Student: The target is a Dabb family protein from Chloroflexota, and the binder is a minibinder of 91 residues.
Target sequence: MYQRIVCFKFKAGTSPEVVQAHMADFRQLQDAMPYIVSYSGGLAISGDQGAPPGYDSLHYLTFSTLDDIDRYFAHDAHQRFITAHKDIWADVLVLNAEIDTV
Starting binder sequence: SEEIAREYLEKAVELFEEIVRELREGEIDREAVKKLLGAFMYALIKVRRHAPPGGELVRRAEELFERLERRIEEAGAYDLLEHLRILAKQP

Predicted starting complex, target first:
């Protein structure tokens, strides 16, 4: 079992409505990609240690295989998500790890 | 296997050449190039997945990526350069 963490930093002035659309669109990627085993995501808790410094949102996904992560990257729905939202991104952090309890 | 990585590197070279041909068109088809950039990055990801870390195949993949950045920049296609760099972060 593999985990993938994606964090976004949005450009200054990005409205709350645009951020919520981004969150909803990321969550909906599951509908196109049944090999995403689980998803959770949320907005950073401001002014504390709840998220890495400088990031506004976090998405946590799990996959059965590394190949499924590669399939996710190449999927049309994911590519359209990038195209639709990339202009609001100031930074992106991606971490992939094997779950050590599996 | 290292053989699988070599095959993906060859595919990345083919995609590089196809992208360069598209960049030479009088009017660049940006949607077509974005799709090719996605396929190119997928091939480079597979090279890294199957090649020895820090080995020749990984170095060749890195050099090919840098060459593509330069070719896109030379074509003045700064929107496509930004797109490639975002794909490289694998969001």
């Amino acid at each position: 079992m593999y985990q993938r963490i994606v964090c976004f930093k949005f450009k200054a002035g990005t409205s709350p409505e645009v951020v919520q659309a981004h969150m909803a669109d990321f969550r909906q990627l599951q509908d196109a990609m049944p090999y995403i085993v689980s998803y959770s995501g949320g907005l950073a808790i401001s002014g504390d240690q709840g998220a890495p410094p400088g990031y506004d949102s976090l998405h946590y996904l799990t996959f059965s295989t590394l190949d499924d992560i590669d399939r996710y990257f190449a999927h049309d729905a994911h590519q359209r998500f990038i195209t639709a939202h990339k202009d609001i991104w100031a930074d992106v952090l991606v971490l992939n790890a094997e779950i050590d309890t599996v | 296997s290292e053989e699988i990585a070599r095959e993906y590197l060859e595919k990345a070279v083919e995609l590089f050449e196809e992208i360069v041909r598209e960049l030479r068109e009088g009017e660049i088809d940006r949607e077509a190039v974005k799709k090719l950039l996605g396929a190119f990055m997928y091939a480079l990801i597979k090279v890294r997945r199957h090649a020895p870390p820090g080995g020749e195949l990984v170095r060749r993949a890195e050099e090919l990526f840098e060459r593509l950045e330069r070719r896109i920049e030379e074509a003045g296609a700064y929107d496509l350069l930004e797109h490639l760099r975002i794909l490289a972060k694998q969001p």

Tutor: Everything here, structures and outcomes alike, is computed; no assay has measured any of it.

Student: Take binder residue Ile45, in the middle of helix 2. What does Ile45→Ala do?

Tutor: It is predicted to be advantageous, by a plain margin, so Ala45 joins the working design. Ile45 lies against target Phe73; the small alanine only grazes Phe73 and Ala74. The pose shifts too. Tyr42 gives up Asp70 for a hydrogen bond to Asp76 and contact with Gln79, Met41 leaves Phe73, and Lys34 is no longer near the like-charged Lys86. With so much moving, the contacts don't settle why the score improves.

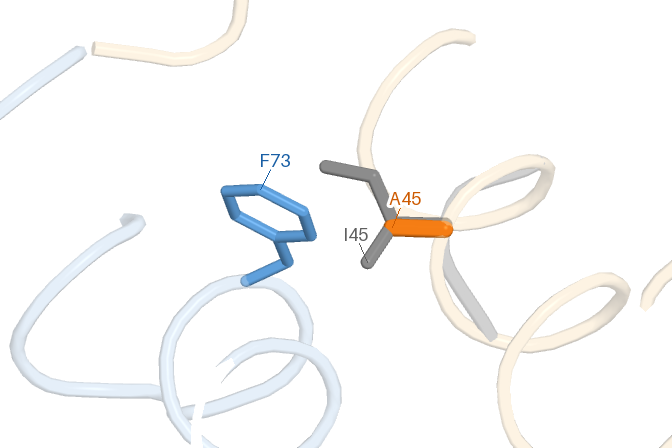
Close-up of Ile45→Ala, with the old binder laid onto the new pose: old side chain gray, new one orange, target Phe73 blue. Each close-up shows one of several predicted models, with close polar atoms joined by dashes; some don't hold up in repeat predictions, and the text doesn't count them.

Student: Next, three replacements together: Ala45→Ser in helix 2, with Leu87→His and Lys89→Arg in helix 4.

Tutor: This variant is predicted to destabilize the complex badly, and the working design stays as it was. Before the change, Leu87 touches target Lys86, while Lys89 forms a salt bridge with Asp91 and a hydrogen bond to the backbone of Val92. Afterwards the binder can't be placed reliably, so there are no new contacts to read. Serine and histidine are more polar than what they replace, which may hurt, but the three can't be separated.

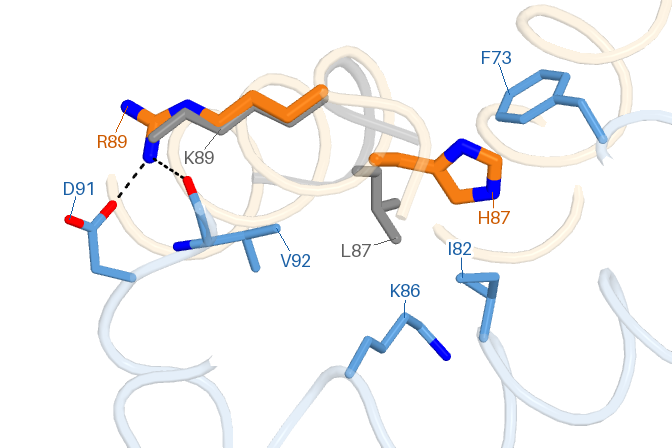
Close-up of Leu87→His and Lys89→Arg, with target Phe73, Ile82, Lys86, Asp91 and Val92.

Student: What about Gln90→Val alone, near the end of helix 4?

Tutor: The predicted effect is strongly negative, and the replacement is dropped. Gln90 hydrogen-bonds to target Arg4 through its backbone and rests its side chain on Phe73. With valine, the modelled position of the binder becomes unreliable. Valine is smaller and can't offer glutamine's polar group, but the contacts don't show that this is the cause.

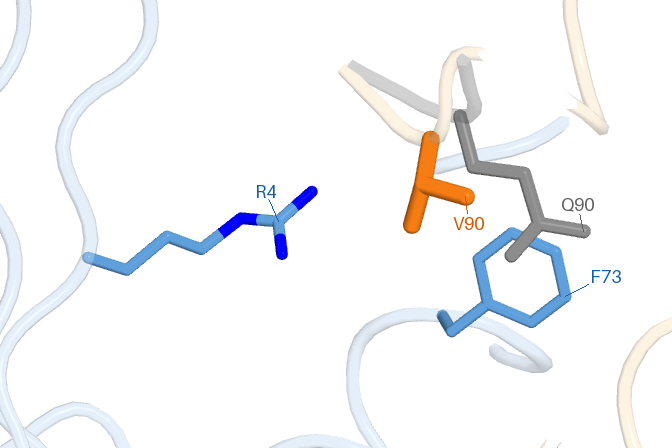
Close-up of Gln90→Val, with target Arg4 and Phe73.

Student: Now Ala45→Ile, Gln90→Val and Pro91→Gln in one variant. Residue 91 is the binder's last, in a loop.

Tutor: This one is far superior by the score and becomes the working design. Ile45 again covers Phe73 and also touches Asp70. Val90 keeps the backbone hydrogen bond to Arg4. Pro91 had sat among Phe8, Ile82, Trp89 and Val92, with a backbone hydrogen bond to Tyr72; Gln91 instead bonds through its backbone to Arg4 and Asn96 and lies on Phe73. The pose shifts again, returning Met41 to Phe73 and Tyr42 to Asp70, though Lys34 is once more near Lys86. Val90 fails alone beside Ala45 and Pro91, so its value seems to depend on its neighbours.

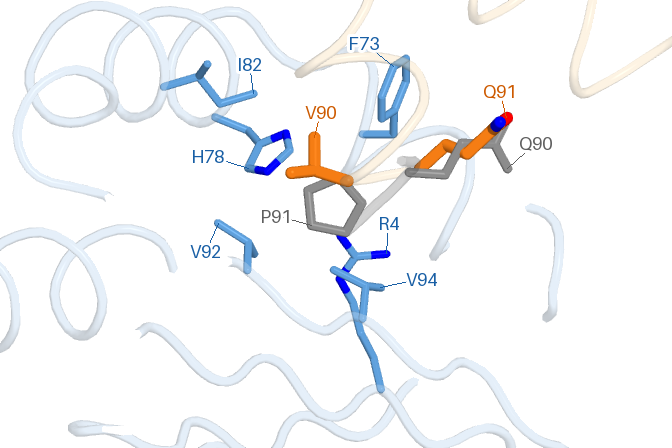
Close-up of Gln90→Val and Pro91→Gln, the old binder laid onto the new pose, with target Arg4, Phe73, His78, Ile82, Val92 and Val94.

Student: Tyr42→Phe, in helix 2, removes just one hydroxyl. How does it fare?

Tutor: It is predicted to be very damaging, and Tyr42 stays. Both side chains rest on target Asp70 and Ala74, and the variant even gains a salt bridge from Glu82 to Lys86 and contact between Val90 and Phe73. The listed contacts therefore don't explain the loss. Since only the hydroxyl is gone, a polar group beside Asp70 probably matters here.

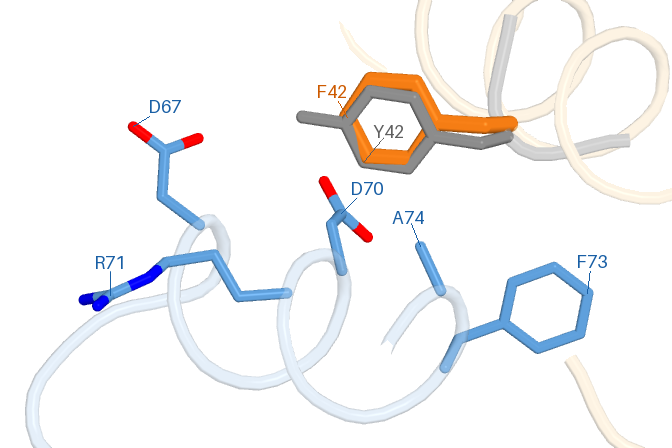
Close-up of Tyr42→Phe, with target Asp67, Asp70, Arg71, Phe73 and Ala74.

Student: Then Lys34→Ile in helix 2, Arg67→Glu in helix 3 and Gln91→Arg at the end?

Tutor: Together they are predicted to stabilize the complex, a plain gain, and all three are carried forward. Lys34 sits near target Lys86, two positive charges together; Ile34 lightly meets Thr83 instead. Residue 67 has no steady target contact before or after, and Arg91 keeps Gln91's backbone bonds to Arg4 and Asn96 and its place on Phe73. Relief of the repulsion at Lys86 is a reasonable guess, but no variant isolates it.

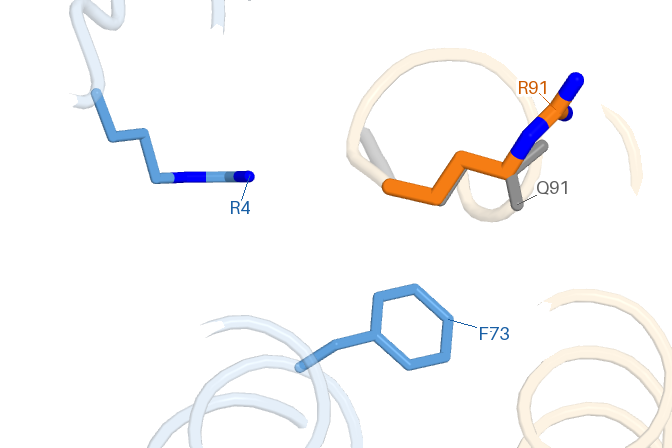
Close-up of Gln91→Arg, with target Arg4 and Phe73.

Student: How about Ile45→Leu with Lys89→Arg and Val90→Ala?

Tutor: Far inferior by the score, so none is kept. Leu45 meets Asp70 rather than Phe73, Arg89 loses the salt bridge to Asp91 and only grazes Val92, and Ala90 keeps its backbone bond to Arg4 but no longer reaches Val92. Elsewhere Arg91 loses its bond to Arg4, while Tyr42 gains one to Asp67. The smaller alanine probably covers less of the nonpolar surface, though the blame can't be divided.

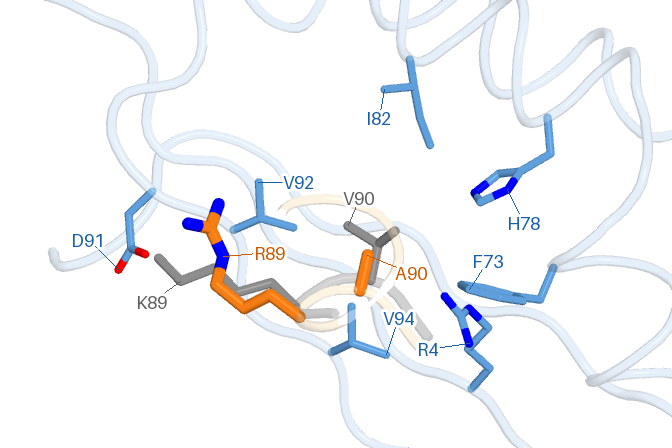
Close-up of Lys89→Arg and Val90→Ala, with target Arg4, Phe73, His78, Ile82, Asp91, Val92 and Val94.

Student: Arg49→Glu in helix 2, Leu87→Ile in helix 4 and Arg91→Lys?

Tutor: Heavily damaging, by prediction, and set aside. Arg49 lies along target Leu66 and forms a salt bridge with Asp70; Leu87 covers Phe73. The variant yields no trustworthy placement. Glutamate would set negative charge against Asp70, the likeliest problem, but the other two replacements can't be cleared.

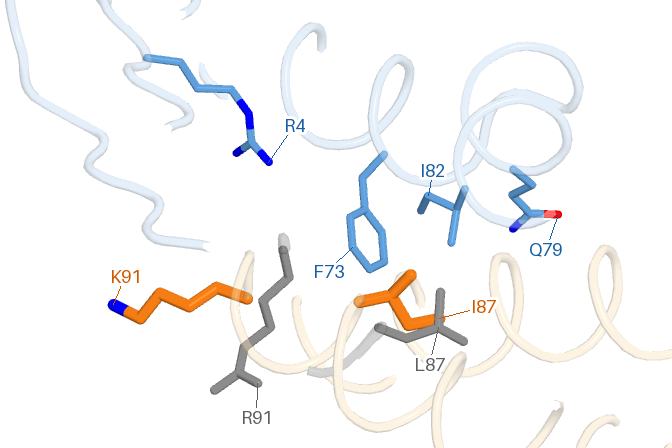
Close-up of Leu87→Ile and Arg91→Lys, with target Arg4, Phe73, Gln79 and Ile82.

Student: Met41→Ile in helix 2, plus His83→Thr and Lys89→Leu in helix 4?

Tutor: The predicted effect is negative and large; the working design is unchanged. Ile41 still covers Phe73, as Met41 does. Thr83 loses His83's hydrogen bond to target Lys86, and Leu89 trades the salt bridge with Asp91 for contact with Val92. An uncharged leucine can't pair with Asp91, which may contribute.

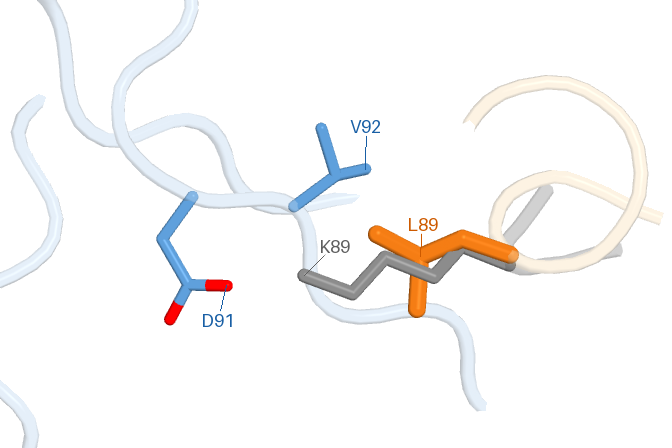
Close-up of Lys89→Leu, with target Asp91 and Val92.

Student: Tyr42→Gln, Arg49→Asn and Val90→Met?

Tutor: That variant is predicted to destabilize the complex strongly, and it goes no further. Gln42 keeps Ala74 but loses Asp70. Asn49 holds Asp70 by a hydrogen bond, without the salt bridge or the contact with Leu66. Met90 keeps everything Val90 has and adds Ile82. The weaker hold on Asp70 fits the result, as asparagine carries no charge, but three changes came at once.

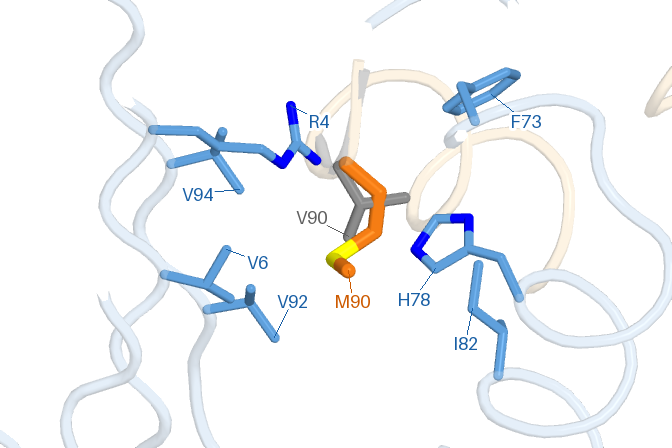
Close-up of Val90→Met, with target Arg4, Val6, Phe73, His78, Ile82, Val92 and Val94.

Student: A single change now: Lys89→Glu.

Tutor: Much inferior by the score, so Lys89 remains. Its salt bridge to target Asp91 disappears, and Glu89 makes no steady contact. His83 also loses Lys86, and Ile86 loses Trp89; new contacts from Ile34 to Gln79, Lys35 to Asp76 and Tyr42 to Asp67 don't make up for it. Putting negative charge near Asp91 is the probable cause.

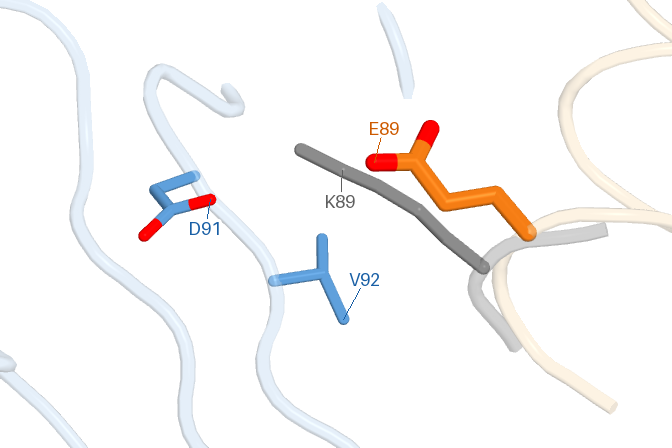
Close-up of Lys89→Glu, with target Asp91 and Val92.

Student: Glu25→Ser in a loop, with His83→Met and Val90→Ser in helix 4?

Tutor: Very damaging, the predictions say, and not adopted. Residue 25 has no steady target contact either way. Met83 touches Ile82 and Lys86 but lacks histidine's hydrogen bond. Ser90 keeps the backbone bond to Arg4 yet loses Val92, perhaps because it is small and polar. Lys46 also loses some contact with Asp70.

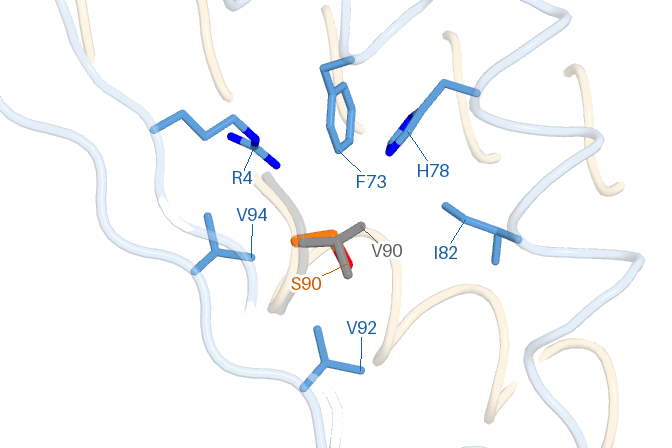
Close-up of Val90→Ser, with target Arg4, Phe73, His78, Ile82, Val92 and Val94.

Student: Ile45→Val, Lys89→Tyr and Arg91→His?

Tutor: By the score this is far worse than the working design, which stands. Val45 moves from Phe73 to Asp70. Tyr89 contacts Val92 and hydrogen-bonds to its backbone, but the salt bridge with Asp91 is lost. His91 keeps Arg91's contacts and adds a hydrogen bond to Asp70. More contacts at 91 don't rescue the variant; losing the charge pair at Asp91 may weigh more.

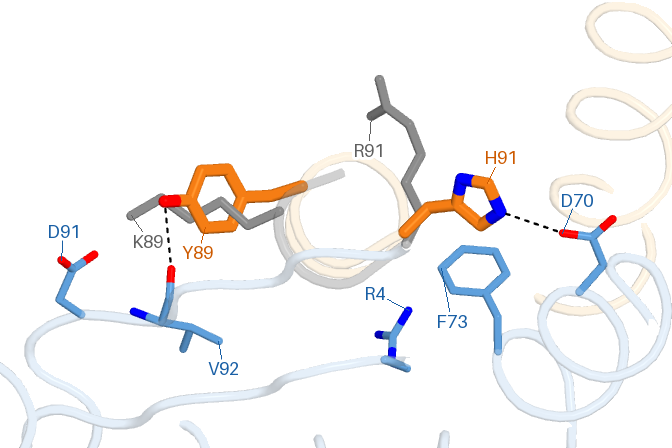
Close-up of Lys89→Tyr and Arg91→His, with target Arg4, Asp70, Phe73, Asp91 and Val92.

Student: What of Tyr42→Arg, Ile45→Gln and Leu87→Val?

Tutor: A large negative effect is predicted, and all three are discarded. Ile45 and Leu87 both cover Phe73, and Tyr42 rests on Asp70 and Ala74. The variant has no dependable pose, so its contacts can't be compared. Polar glutamine suits the aromatic Phe73 less well than isoleucine, a plausible part of the trouble.

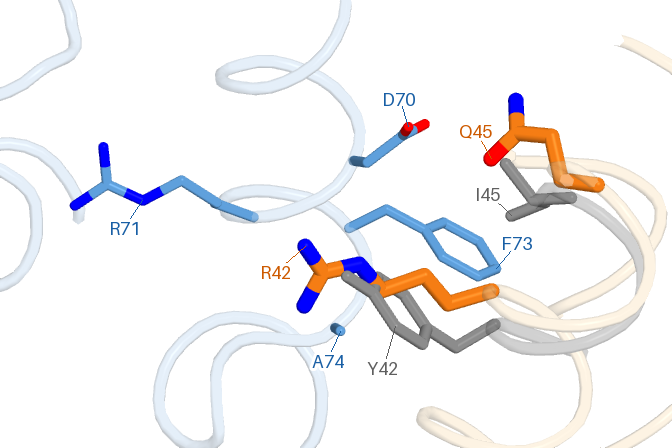
Close-up of Tyr42→Arg and Ile45→Gln, with target Asp70, Arg71, Phe73 and Ala74.

Student: And Ile86→Asp, Val90→Asp and Arg91→Leu, all at the binder's C-terminal end?

Tutor: Strongly destabilizing, according to the model, so the working design is kept. Ile86 sits on target Lys86 and Trp89, and Val90 on Val92. With the replacements, the binder's placement is no longer credible. A charged aspartate is a poor match for nonpolar Val92, which probably hurts, though the effects can't be split.

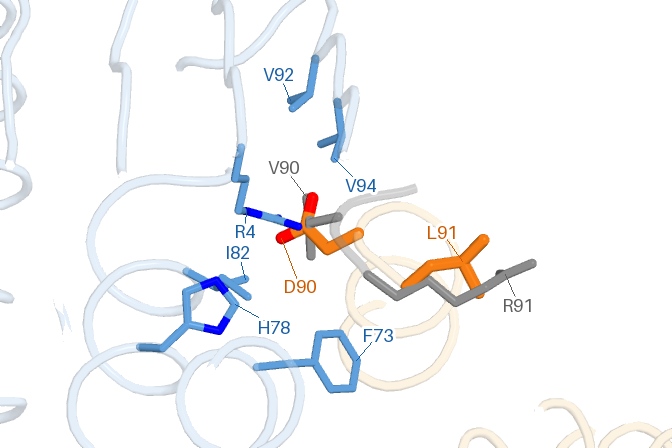
Close-up of Val90→Asp and Arg91→Leu, with target Arg4, Phe73, His78, Ile82, Val92 and Val94.

Student: Tyr42→Asn, Arg49→Gln and Ile86→Val?

Tutor: Greatly inferior by the score; nothing is carried over. Asn42 touches Asp70 and hydrogen-bonds to its backbone, but leaves Ala74. Gln49 has no steady contact, so the salt bridge to Asp70 is gone, as expected without a charge. Val86 keeps both Lys86 and Trp89. Ile45 also loses Phe73, and Arg91 loses Arg4, despite new salt bridges from Lys35 to Asp76 and Glu82 to Lys86.

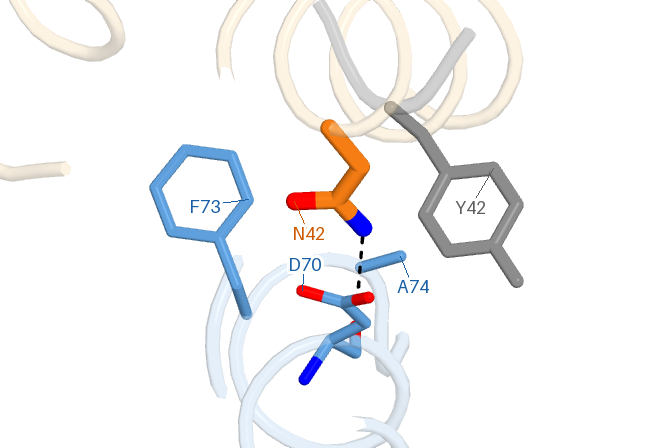
Close-up of Tyr42→Asn, with target Asp70, Phe73 and Ala74.

Student: Tyr42→Arg again, this time with Ile45→Met and Lys89→Arg?

Tutor: Again the prediction is of severe damage, and the variant is rejected. Yet the contacts look good: Arg42 forms a salt bridge with Asp67 and touches Asp70, Arg71 and Ala74, Met45 stays on Phe73, and Arg89 keeps its salt bridge to Asp91. The one listed loss is His83's hydrogen bond to Lys86. The contacts don't explain this result.

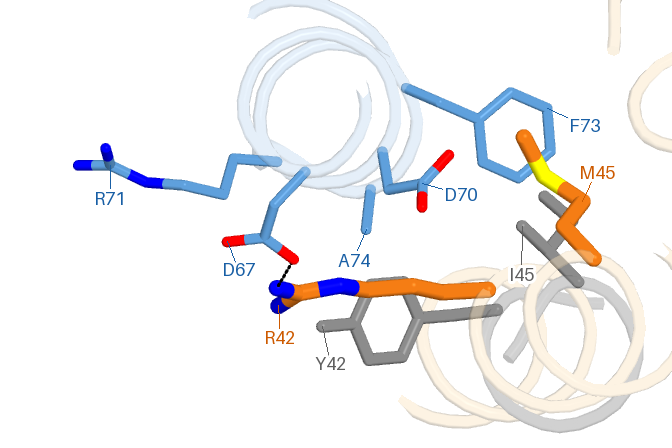
Close-up of Tyr42→Arg and Ile45→Met, with target Asp67, Asp70, Arg71, Phe73 and Ala74.

Student: Lys46→Arg and Arg49→Leu in helix 2, with Val90→Arg?

Tutor: It is predicted to be far from tolerated, and the working design holds. Lys46 forms salt bridges with target Asp67 and Asp70, and Arg49 pairs with Asp70 too. No reliable pose emerges for the variant. Leucine can't replace Arg49's charge, a likely cost, but Val90→Arg may share the blame.

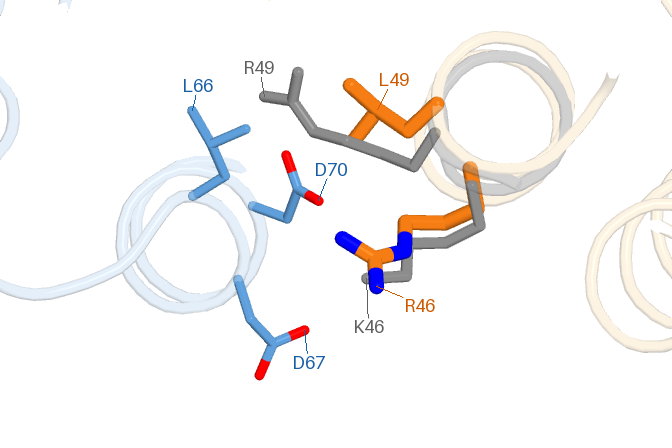
Close-up of Lys46→Arg and Arg49→Leu, the variant laid onto the earlier design's pose, with target Leu66, Asp67 and Asp70.

Student: So which design is best overall?

Tutor: The one carrying Lys34→Ile, Arg67→Glu, Gln90→Val and Pro91→Arg relative to the start, with Ile45 restored. It is far superior to the starting design by the score.
Final binder sequence: SEEIAREYLEKAVELFEEIVRELREGEIDREAVIKLLGAFMYALIKVRRHAPPGGELVRRAEELFEELERRIEEAGAYDLLEHLRILAKVR

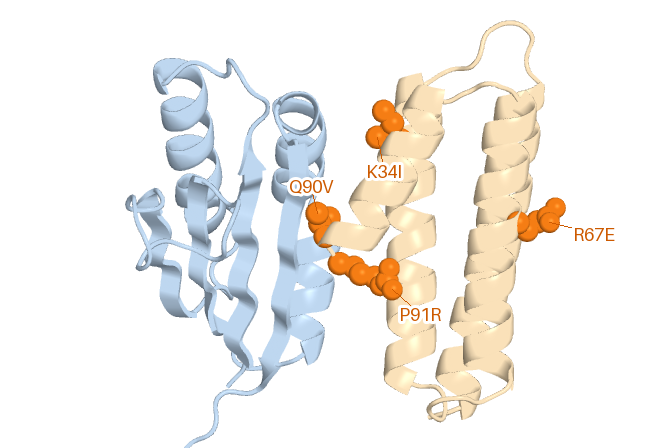
The whole final complex, target pale blue and binder pale orange, with side chains that differ from the start as orange spheres.

Student: What does this target want from a binder?

Tutor: The predictions favor nonpolar side chains around target Phe73, supplied by Met41, Ile45 and Leu87. Ala45 improves the starting design, but the best one has Ile45; other residues there were tried only in company.

Beside that patch, Asp67 and Asp70 favor positive charge, from Lys46 and Arg49. Every replacement of Arg49 sits in a failed variant, always with others. Tyr42 should stay tyrosine: losing its hydroxyl alone is predicted to be very costly.

At the other edge, Lys89 suits Asp91, and a negative charge there is the clearest thing to avoid. Arginine at 89 remains unproven, since it was never tried alone. Val90 fits against Val92, but only alongside suitable neighbours, and residue 91 does well as glutamine or arginine in the variants that improved. Both 90 and 91 also hold Arg4 through their backbones.

Near Lys86, Ile86 and His83 make useful contacts, and an extra positive charge is best avoided, though that lesson rests on a combined variant.

Last, contacts alone are not enough: some variants keep or gain them and still score far worse.